The target is the flagellar protein FlbD from Micrococcales, with this sequence: MIVVTRLNDRQFAINPDLIERIHVNPDTTLVMVDGAKYIVTESMTEVIDRIAYYRARVIALAHSGAAVDSGPQLGIVSDLDDSADRAEQAVPLRPRKI

Its site spans the N-terminal strands, a neighbouring helix and nearby loops. The starting binder is an antibody Fv: VH: EVQLQQSGPELVKPGASVKISCKASGYIFIPSYMNWVKQSHGKNLEWIGLIYPGEARTRYNQKFKGKATLTVDKSSRTAYMELLSLTSEDSAVYYCARAPPALLRLDVWGAGTTVTVSS VL: DIQMTQTTSSLSASLGDRVTISCRASQDIEGFLHWYQQKPDGTVNLLIFYADNLESGVPSRFSGSGSGTDYSLTISNLEQEDIATYFCQQNYSYPYTFGGGTKLEIK

This is the structural model for those sequences.
Amino acid sequence: MIVVTRLNDRQFAINPDLIERIHVNPDTTLVMVDGAKYIVTESMTEVIDRIAYYRARVIALAHSGAAVDSGPQLGIVSDLDDSADRAEQAVPLRPRKI
Amino acid sequence: EVQLQQSGPELVKPGASVKISCKASGYIFIPSYMNWVKQSHGKNLEWIGLIYPGEARTRYNQKFKGKATLTVDKSSRTAYMELLSLTSEDSAVYYCARAPPALLRLDVWGAGTTVTVSS
Amino acid sequence: DIQMTQTTSSLSASLGDRVTISCRASQDIEGFLHWYQQKPDGTVNLLIFYADNLESGVPSRFSGSGSGTDYSLTISNLEQEDIATYFCQQNYSYPYTFGGGTKLEIK
């Protein structure tokens, strides 16, 4: 998940794997694979960098060989957070809340 | 080890300006935001604004527009905040704080820079 | 602007006690609530992020809870090093705002 900001300055989380394309006109629009569109205040470069950061964390965690607890799922919920928030270092994934 | 090294204390006269620095070390350029926070003697913390180093894009708390200017030098990994037209109300401790792209929480803070405006 | 209110400005408690610090937002912030500890020397540490997630390296005696407008930080089994001021902060909407802080003293 990455966090982006609506034009009303409120934040929300989005699954970057579901972004089909990004338009700039003049605001950044995320076009989702299902056709949904989100206008965000971040620049296209900011969004691309956040996606890159997210994927780098996933790769770093996989290479650490960490034996994460098998109980947590990687589902999307509003309180889900990334435990790999340091650049270039793997951290354990945060368990999803029930 | 991630560290934010802030410049030393400043004693300045009313009406002057001051520029304080925050040098990042111990992590590679994965795009994090640099935030600035003011702490007044009354313990109050106020968010001043943030800068995205990749594009030098800024967002300010409206209260600090015209007072604070945020800049960055990517090559030295140093963020700067300039405070203009200083008054006694600007005497405070100023922190820089890193926010990684995930949730933008302030996960690493500098030690703070004390600015004293002599009246 | 979203106001963050910590109604208790100071607390005094004994070693081993369990304390709860409250934080209230002026509107629903959807869990975008973080807790910071400021030690007497001015050092600031992130404790809890997104309402109830423990930051890496923070002792498990710290926990967060809450949703909507009402949030809490709980410190179980107080230790001497827990002498600090605790701030809540929202980053749901710009501008980011902090609570007024709760100073914890141990007797």
């Amino acid at each position: 998940m990455i966090v982006v900001t609506r034009l009303n300055d409120r934040q929300f989380a989005i699954n970057p794997d579901l972004i089909e394309r990004i338009h700039v006109n003049p605001d950044t629009t995320l076009v989702m694979v299902d056709g949904a569109k989100y206008i965000v205040t971040e620049s296209m470069t900011e969004v691309i960098d956040r996606i890159a950061y997210y994927r780098a964390r996933v790769i770093a965690l996989a290479h650490s060989g960490a034996a994460v607890d098998s109980g947590p799922q990687l589902g999307i919920v509003s309180d889900l957070d990334d435990s790999a928030d340091r650049a270039e270092q793997a951290v354990p994934l945060r368990p999803r809340k029930i | 080890e991630v560290q934010l090294q802030q410049s030393g204390p400043e004693l300045v006269k009313p009406g002057a300006s001051v520029k304080i620095s925050c040098k990042a070390s111990g992590y590679i350029f994965i795009p994090s935001y640099m935030n600035w926070v003011k702490q007044s003697h009354g313990k109050n913390l106020e968010w001043i604004g943030l800068i995205y180093p990749g594009e030098a894009r800024t967002r300010y708390n409206q209260k600090f527009k015209g007072k604070a200017t945020l800049t960055v030098d990517k090559s030295s990994r140093t963020a700067y905040m300039e405070l203009l037209s200083l008054t006694s109300e600007d005497s405070a401790v100023y922190y820089c704080a890193r926010a990684p792209p995930a949730l933008l929480r302030l996960d690493v803070w500098g030690a703070g820079t004390t600015v004293t405006v002599s009246s | 602007d979203i106001q963050m209110t910590q109604t208790t400005s100071s607390l005094s408690a004994s070693l081993g006690d369990r304390v709860t610090i409250s934080c209230r937002a002026s509107q629903d912030i959807e869990g975008f609530l973080h807790w910071y500890q400021q030690k007497p020397d001015g050092t600031v540490n992130l404790l809890i992020f997104y309402a109830d997630n423990l930051e890496s390296g923070v002792p498990s005696r710290f926990s967060g809870s809450g949703s909507g407008t009402d949030y809490s930080l709980t410190i179980s089994n107080l230790e001497q090093e827990d002498i600090a001021t605790y701030f809540c902060q929202q980053n749901y909407s710009y501008p980011y705002t902090f609570g007024g802080g709760t100073k914890l003293e141990i007797k």

Every structure and binding effect here comes from computation, and none has been measured. Heavy- and light-chain residues carry the prefixes H: and L:, target residues have no prefix, and numbering is sequential along each chain rather than by an antibody scheme.

At the start, CDR-L3 lies against T5, D9, R10 and Q11 on the strands. CDR-H2 meets S43 and the helix around the acidic E46 and D49, while H:Y33 reaches R50 and H:P101 rests on Y53.

The first candidate, H:E55K, ranks far worse than the starting design, which is the current lead. In CDR-H2, H:E55 hydrogen-bonds to S43 and lies against T45, close to the like-charged E46. Lysine might seem a natural partner for E46, yet no reliable complex emerges, so the S43 bond may matter more than the repulsion.

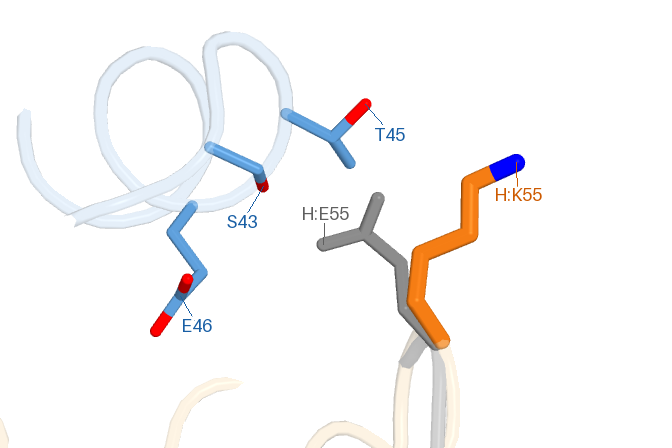
H:E55K is overlaid on the earlier pose, with the old side chain gray, the new one orange, and target residues S43, T45 and E46 blue. Here and below, any dashes link polar atoms that lie close in one sampled model; the text counts only contacts that most of the models share.

Pairing H:I28N with H:E55Q is predicted to impair binding severely. H:I28, in CDR-H1, has no stable contact here. Glutamine keeps the shape of H:E55 without its charge, but the binder cannot be placed with confidence. This fits a preference for glutamate, although H:I28N could also be responsible.

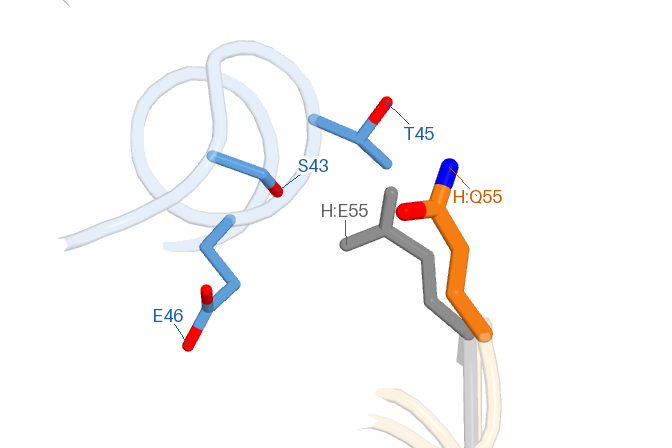
H:E55Q is laid onto the earlier pose beside S43, T45 and E46.

H:L104W, in CDR-H3, ranks about level with the current lead. The leucine only grazes Q11 and R50, whereas tryptophan settles against R50, and in the shifted pose L:Y96 hydrogen-bonds to Q11. These contacts bring no net gain, and leucine stays.

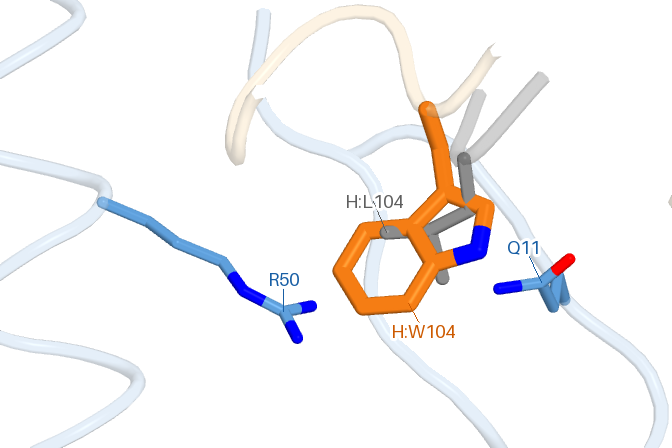
H:L104W is shown with Q11 and R50.

The combination of H:Y27N and H:Y33F, both in CDR-H1, underperforms badly in silico. H:Y27 makes no lasting contact, but H:Y33 leans on R50 and hydrogen-bonds to it and to E46. Phenylalanine lacks the hydroxyl for those bonds, which may be why no dependable pose appears, though neither mutation is tested alone.

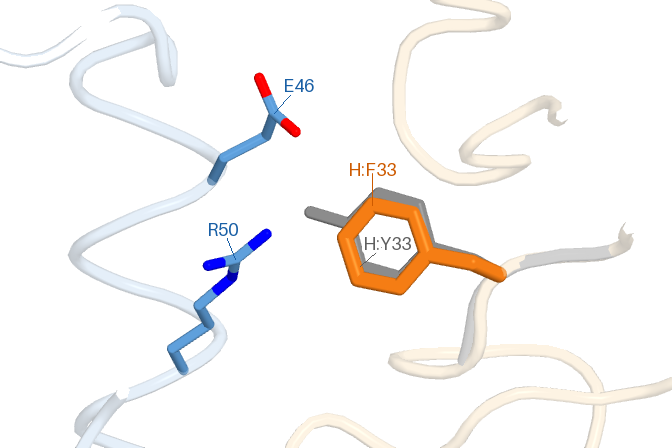
H:Y33F is overlaid on the earlier pose near E46 and R50.

H:Y33E is predicted to improve binding greatly. Glutamate replaces the tyrosine's contacts with a salt bridge to R50, which apparently outweighs having E46 nearby. The binder also resettles: H:A102 forms a main-chain hydrogen bond with the V3 backbone, H:L104 nestles against V3 and R50, and H:E55 moves clear of E46, while H:Y52 gives up its packing against D49. This candidate becomes the current lead.

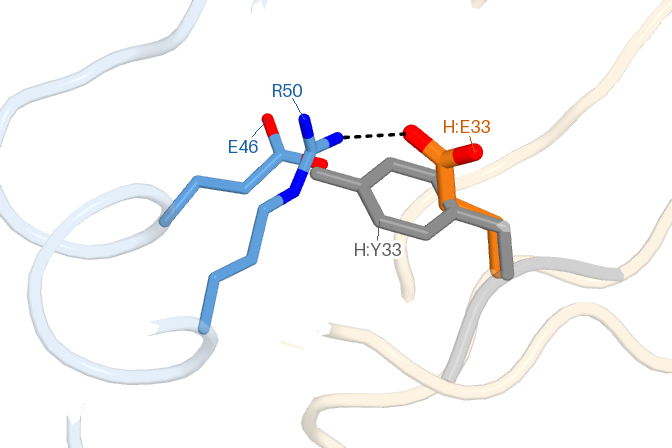
H:Y33E appears with E46 and R50, the old binder laid onto the new pose.

For L:F32I, the predicted effect is strongly negative. In the current lead, this CDR-L1 phenylalanine covers Q11 and F12. Isoleucine merely brushes Q11, and L:Y94 also stops packing there as the pose moves. A broad, flat ring probably fits this strand surface better than a smaller, branched side chain.

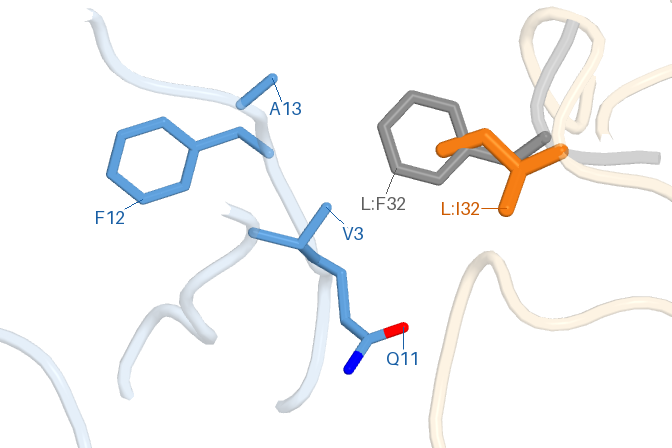
L:F32I is shown among V3, Q11, F12 and A13.

Together, H:Y52R and H:R59S in CDR-H2 rank much worse. H:Y52 rests on E46 and hydrogen-bonds to D49; arginine instead forms a salt bridge with E46, but brings its positive charge near R50. Serine loses the salt bridge to D9 and the hydrogen bond to T41 that H:R59 makes, and L:Y94 lets go of Q11. Either mutation could account for the decline.

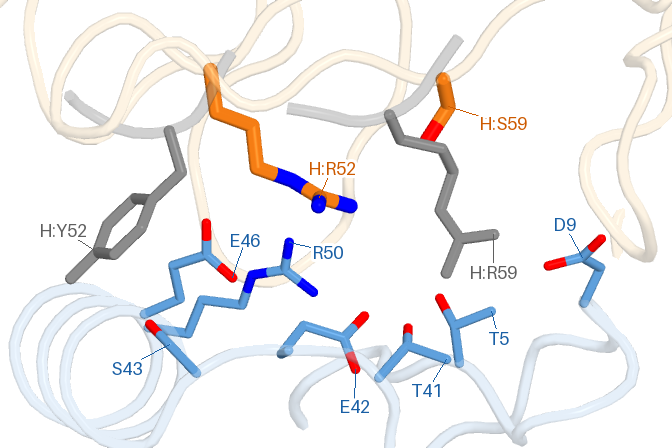
H:Y52R and H:R59S are shown with target residues including D9, T41, E46 and R50.

On its own, H:Y52K is expected to hurt. Lysine stays against E46 and adds a salt bridge, but it loses the D49 hydrogen bond and approaches R50, while H:E55 drifts back toward E46. Because this helix mixes acidic and basic residues, a positive charge here seems to buy repulsion along with attraction.

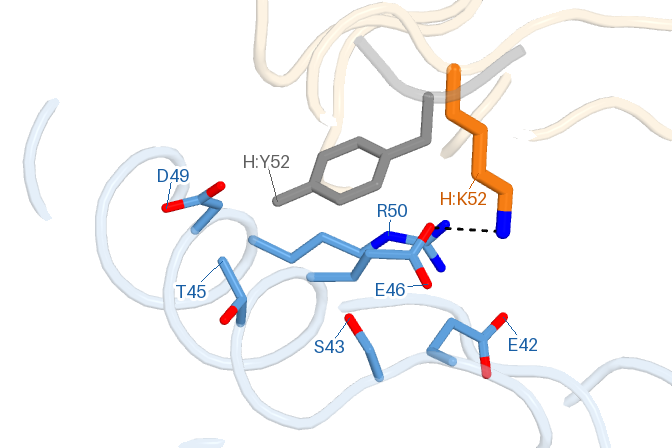
H:Y52K appears beside target residues including E46, D49 and R50.

A candidate carrying H:Y27R and L:F32E underperforms by a wide margin in silico. H:Y27 has no stable contact to lose, whereas L:F32E swaps the ring over Q11 and F12 for a carboxylate. No trustworthy pose results. Loss of the ring is a plausible cause given L:F32I, though H:Y27R may contribute.

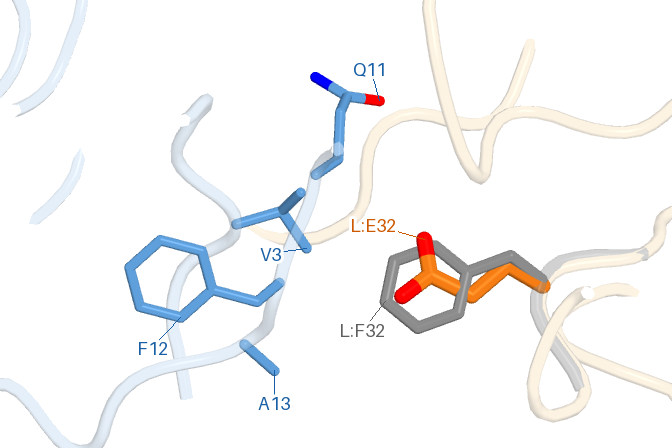
L:F32E is laid onto the earlier pose with V3, Q11, F12 and A13.

H:L104D is predicted to impair binding. Aspartate gains a salt bridge to R50 and a hydrogen bond to Q11, but the leucine's packing against V3 and R50 goes, as does the bond from L:Y94 to Q11. With tryptophan tolerated earlier, the position appears to prefer nonpolar bulk, perhaps because a carboxylate is costly to strip of water.

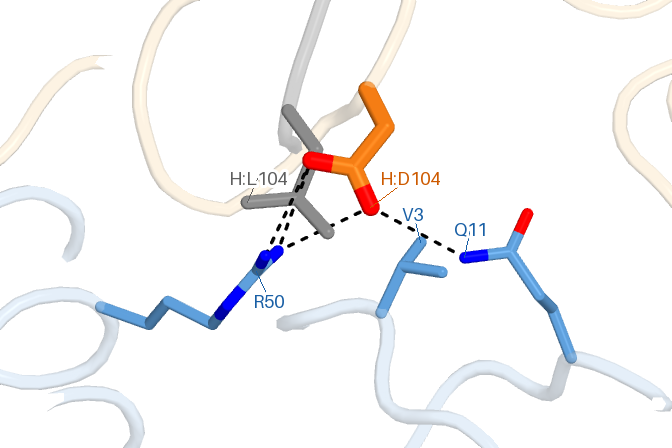
H:L104D is shown with V3, Q11 and R50.

With H:Y27P and L:F32V, the predicted effect is large and negative. Neither tyrosine nor proline at H:27 holds the target, and valine loses the ring's contacts with Q11 and F12. In the altered pose, H:I28 meets Y53 and H:R57 presses against E46, while H:E55 nears that same acid. The result again points to L:F32, although proline could also distort CDR-H1.

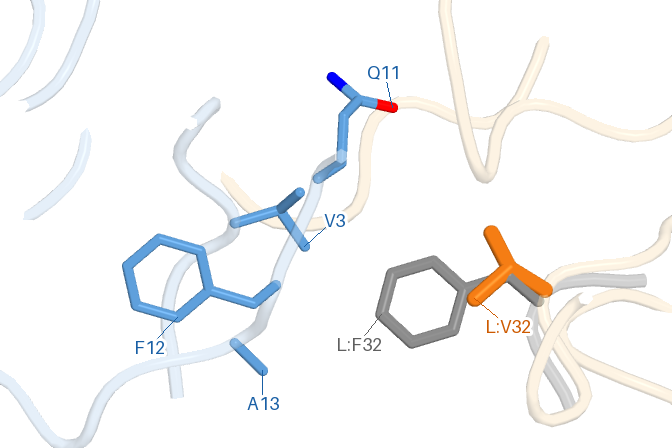
L:F32V appears with V3, Q11, F12 and A13.

H:Y52T plus H:R57L is expected to hurt considerably. Threonine scarcely reaches E46 and drops the D49 hydrogen bond, and leucine cannot replace the salt bridge from H:R57 to E46. H:P31 also comes away from D49. The pair seems to loosen the hold on the acidic end of the helix, in unknown shares.

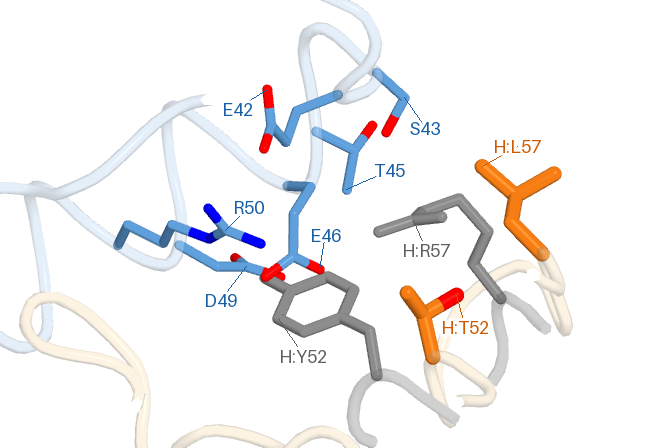
H:R57L and H:Y52T are shown with target residues including E46, D49 and R50.

In CDR-H3, H:A99S with H:P100A leaves the ranking essentially unchanged. Position H:99 has no persistent contact either way. Alanine loses the proline's packing against Y53, and H:P101 no longer rests on R50, but the shift brings H:F29 onto A56 and H:I30 onto D49 and Y53. Gains and losses may cancel, and neither mutation is kept.

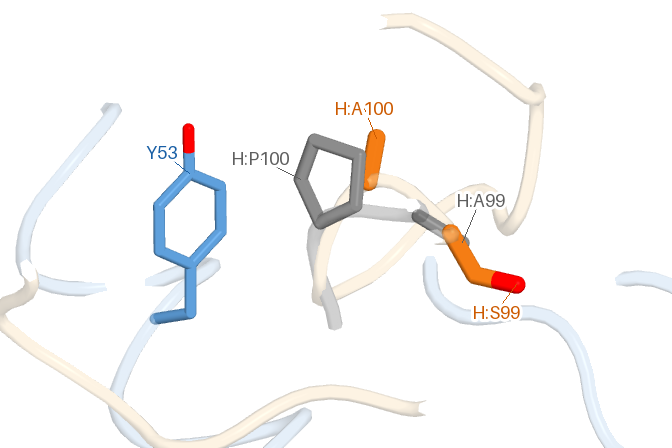
H:P100A and H:A99S appear with Y53.

The predicted effect of H:Y27F with H:I28V is neutral. Position H:27 remains unengaged. In the current lead, H:I28 lies against A87 and E88, outside the main site, whereas valine just skims V77. Those outlying contacts seem to count for little, and the current lead stands.

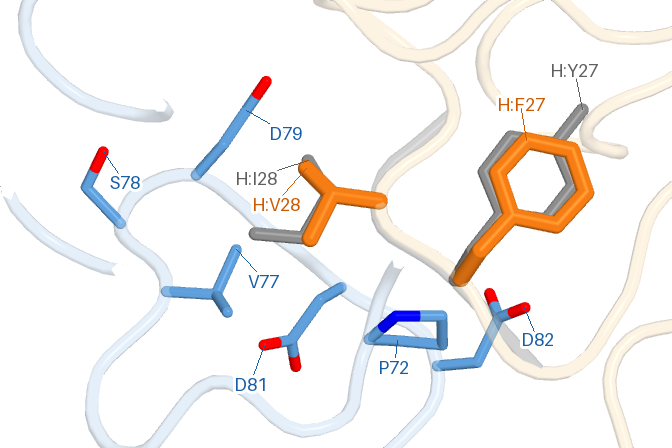
H:I28V and H:Y27F are shown with target residues including V77, S78 and D79, the old binder laid onto the new pose.

Combining H:I28N and H:R57Y ranks worse. Asparagine trades A87 and E88 for a glancing contact with A84. Tyrosine only skirts T41 and E46, without the arginine's salt bridge, and L:Y94 loses its packing against Q11. The missing charge pair is a likely cause, but it is not isolated.

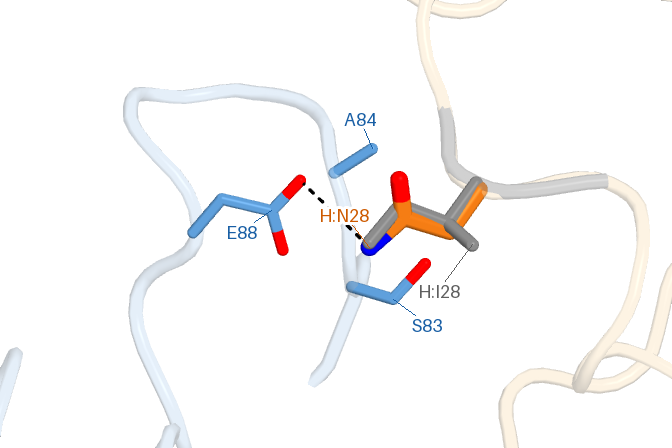
H:I28N appears with S83, A84 and E88, the old binder laid onto the new pose.

L:Y94R, in CDR-L3, is expected neither to help nor to hurt. Arginine preserves the packing against T5 and D9 and the main-chain bond to D9, and exchanges the Q11 contacts for a D9 salt bridge. Meanwhile H:R59 loses its own bridge to D9, and L:S93 its bond to that residue's backbone. D9 seems simply to change partners, and tyrosine is retained.

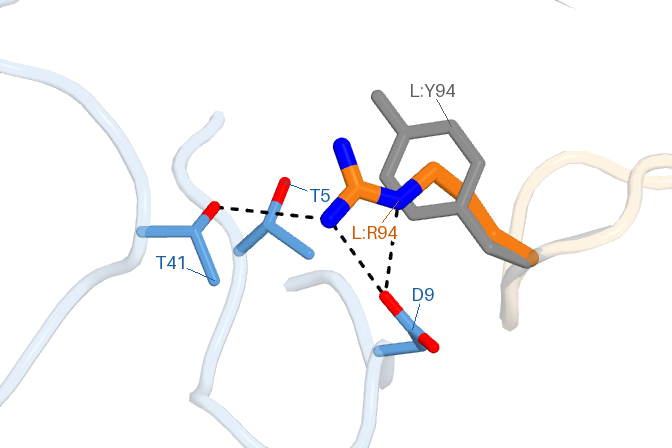
L:Y94R is shown with T5, D9 and T41, the old binder laid onto the new pose.

H:R105E with H:L106M, both in CDR-H3, outperforms the current lead in silico. H:R105 sits near the target's own R57, positive against positive. Glutamate removes that pairing and the pose shifts, though neither new residue makes a stable target contact, nor does the old H:L106. Relief of repulsion is a reasonable inference, but methionine may also affect the loop. Both mutations are kept.

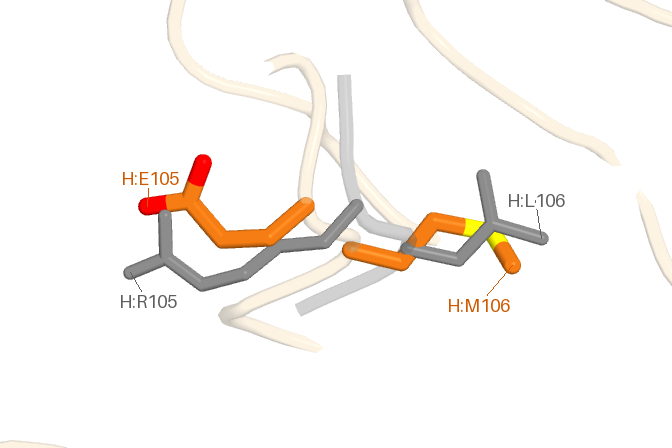
H:R105E and H:L106M are shown with no target residue close enough to draw.

The best design overall carries H:Y33E, H:R105E and H:L106M. It ranks far better than the start, and its interface is predicted with moderate confidence: VH: EVQLQQSGPELVKPGASVKISCKASGYIFIPSEMNWVKQSHGKNLEWIGLIYPGEARTRYNQKFKGKATLTVDKSSRTAYMELLSLTSEDSAVYYCARAPPALLEMDVWGAGTTVTVSS VL: DIQMTQTTSSLSASLGDRVTISCRASQDIEGFLHWYQQKPDGTVNLLIFYADNLESGVPSRFSGSGSGTDYSLTISNLEQEDIATYFCQQNYSYPYTFGGGTKLEIK

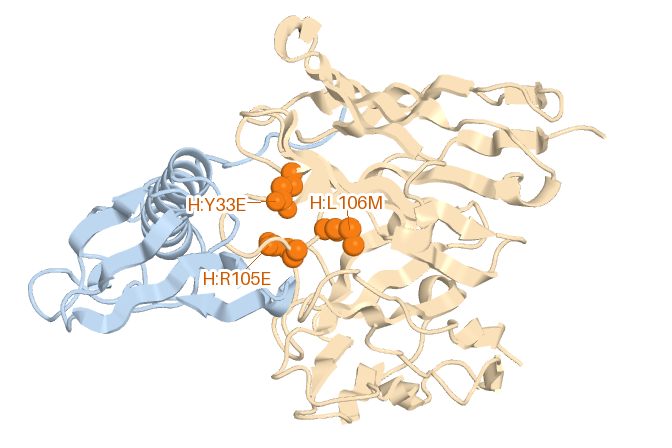
The whole final complex has the target in pale blue and the binder in pale orange, with side chains that differ from the start as orange spheres.

The predictions favor a binder that matches the helix charge by charge while covering the strands. The clearest preference is for glutamate at H:33, facing R50. At the acidic end, they favor tyrosine at H:52 for E46 and D49, and glutamate at H:55 for S43. Paired mutations suggest, less firmly, keeping arginine at H:57 for E46 and at H:59 for D9. Nonpolar packing belongs at H:104, against V3 and R50, and an aromatic ring at L:32, over Q11 and F12. CDR-H3 also covers Y53 and Y54, and both it and CDR-L3 bond to the strands through their backbones.

The changes to avoid are a positive charge at H:52, H:55 and probably H:105, a smaller side chain at L:32, and aspartate at H:104. In these models a new salt bridge is not enough by itself: its value appears to depend on the packing and hydrogen bonds that come or go with it.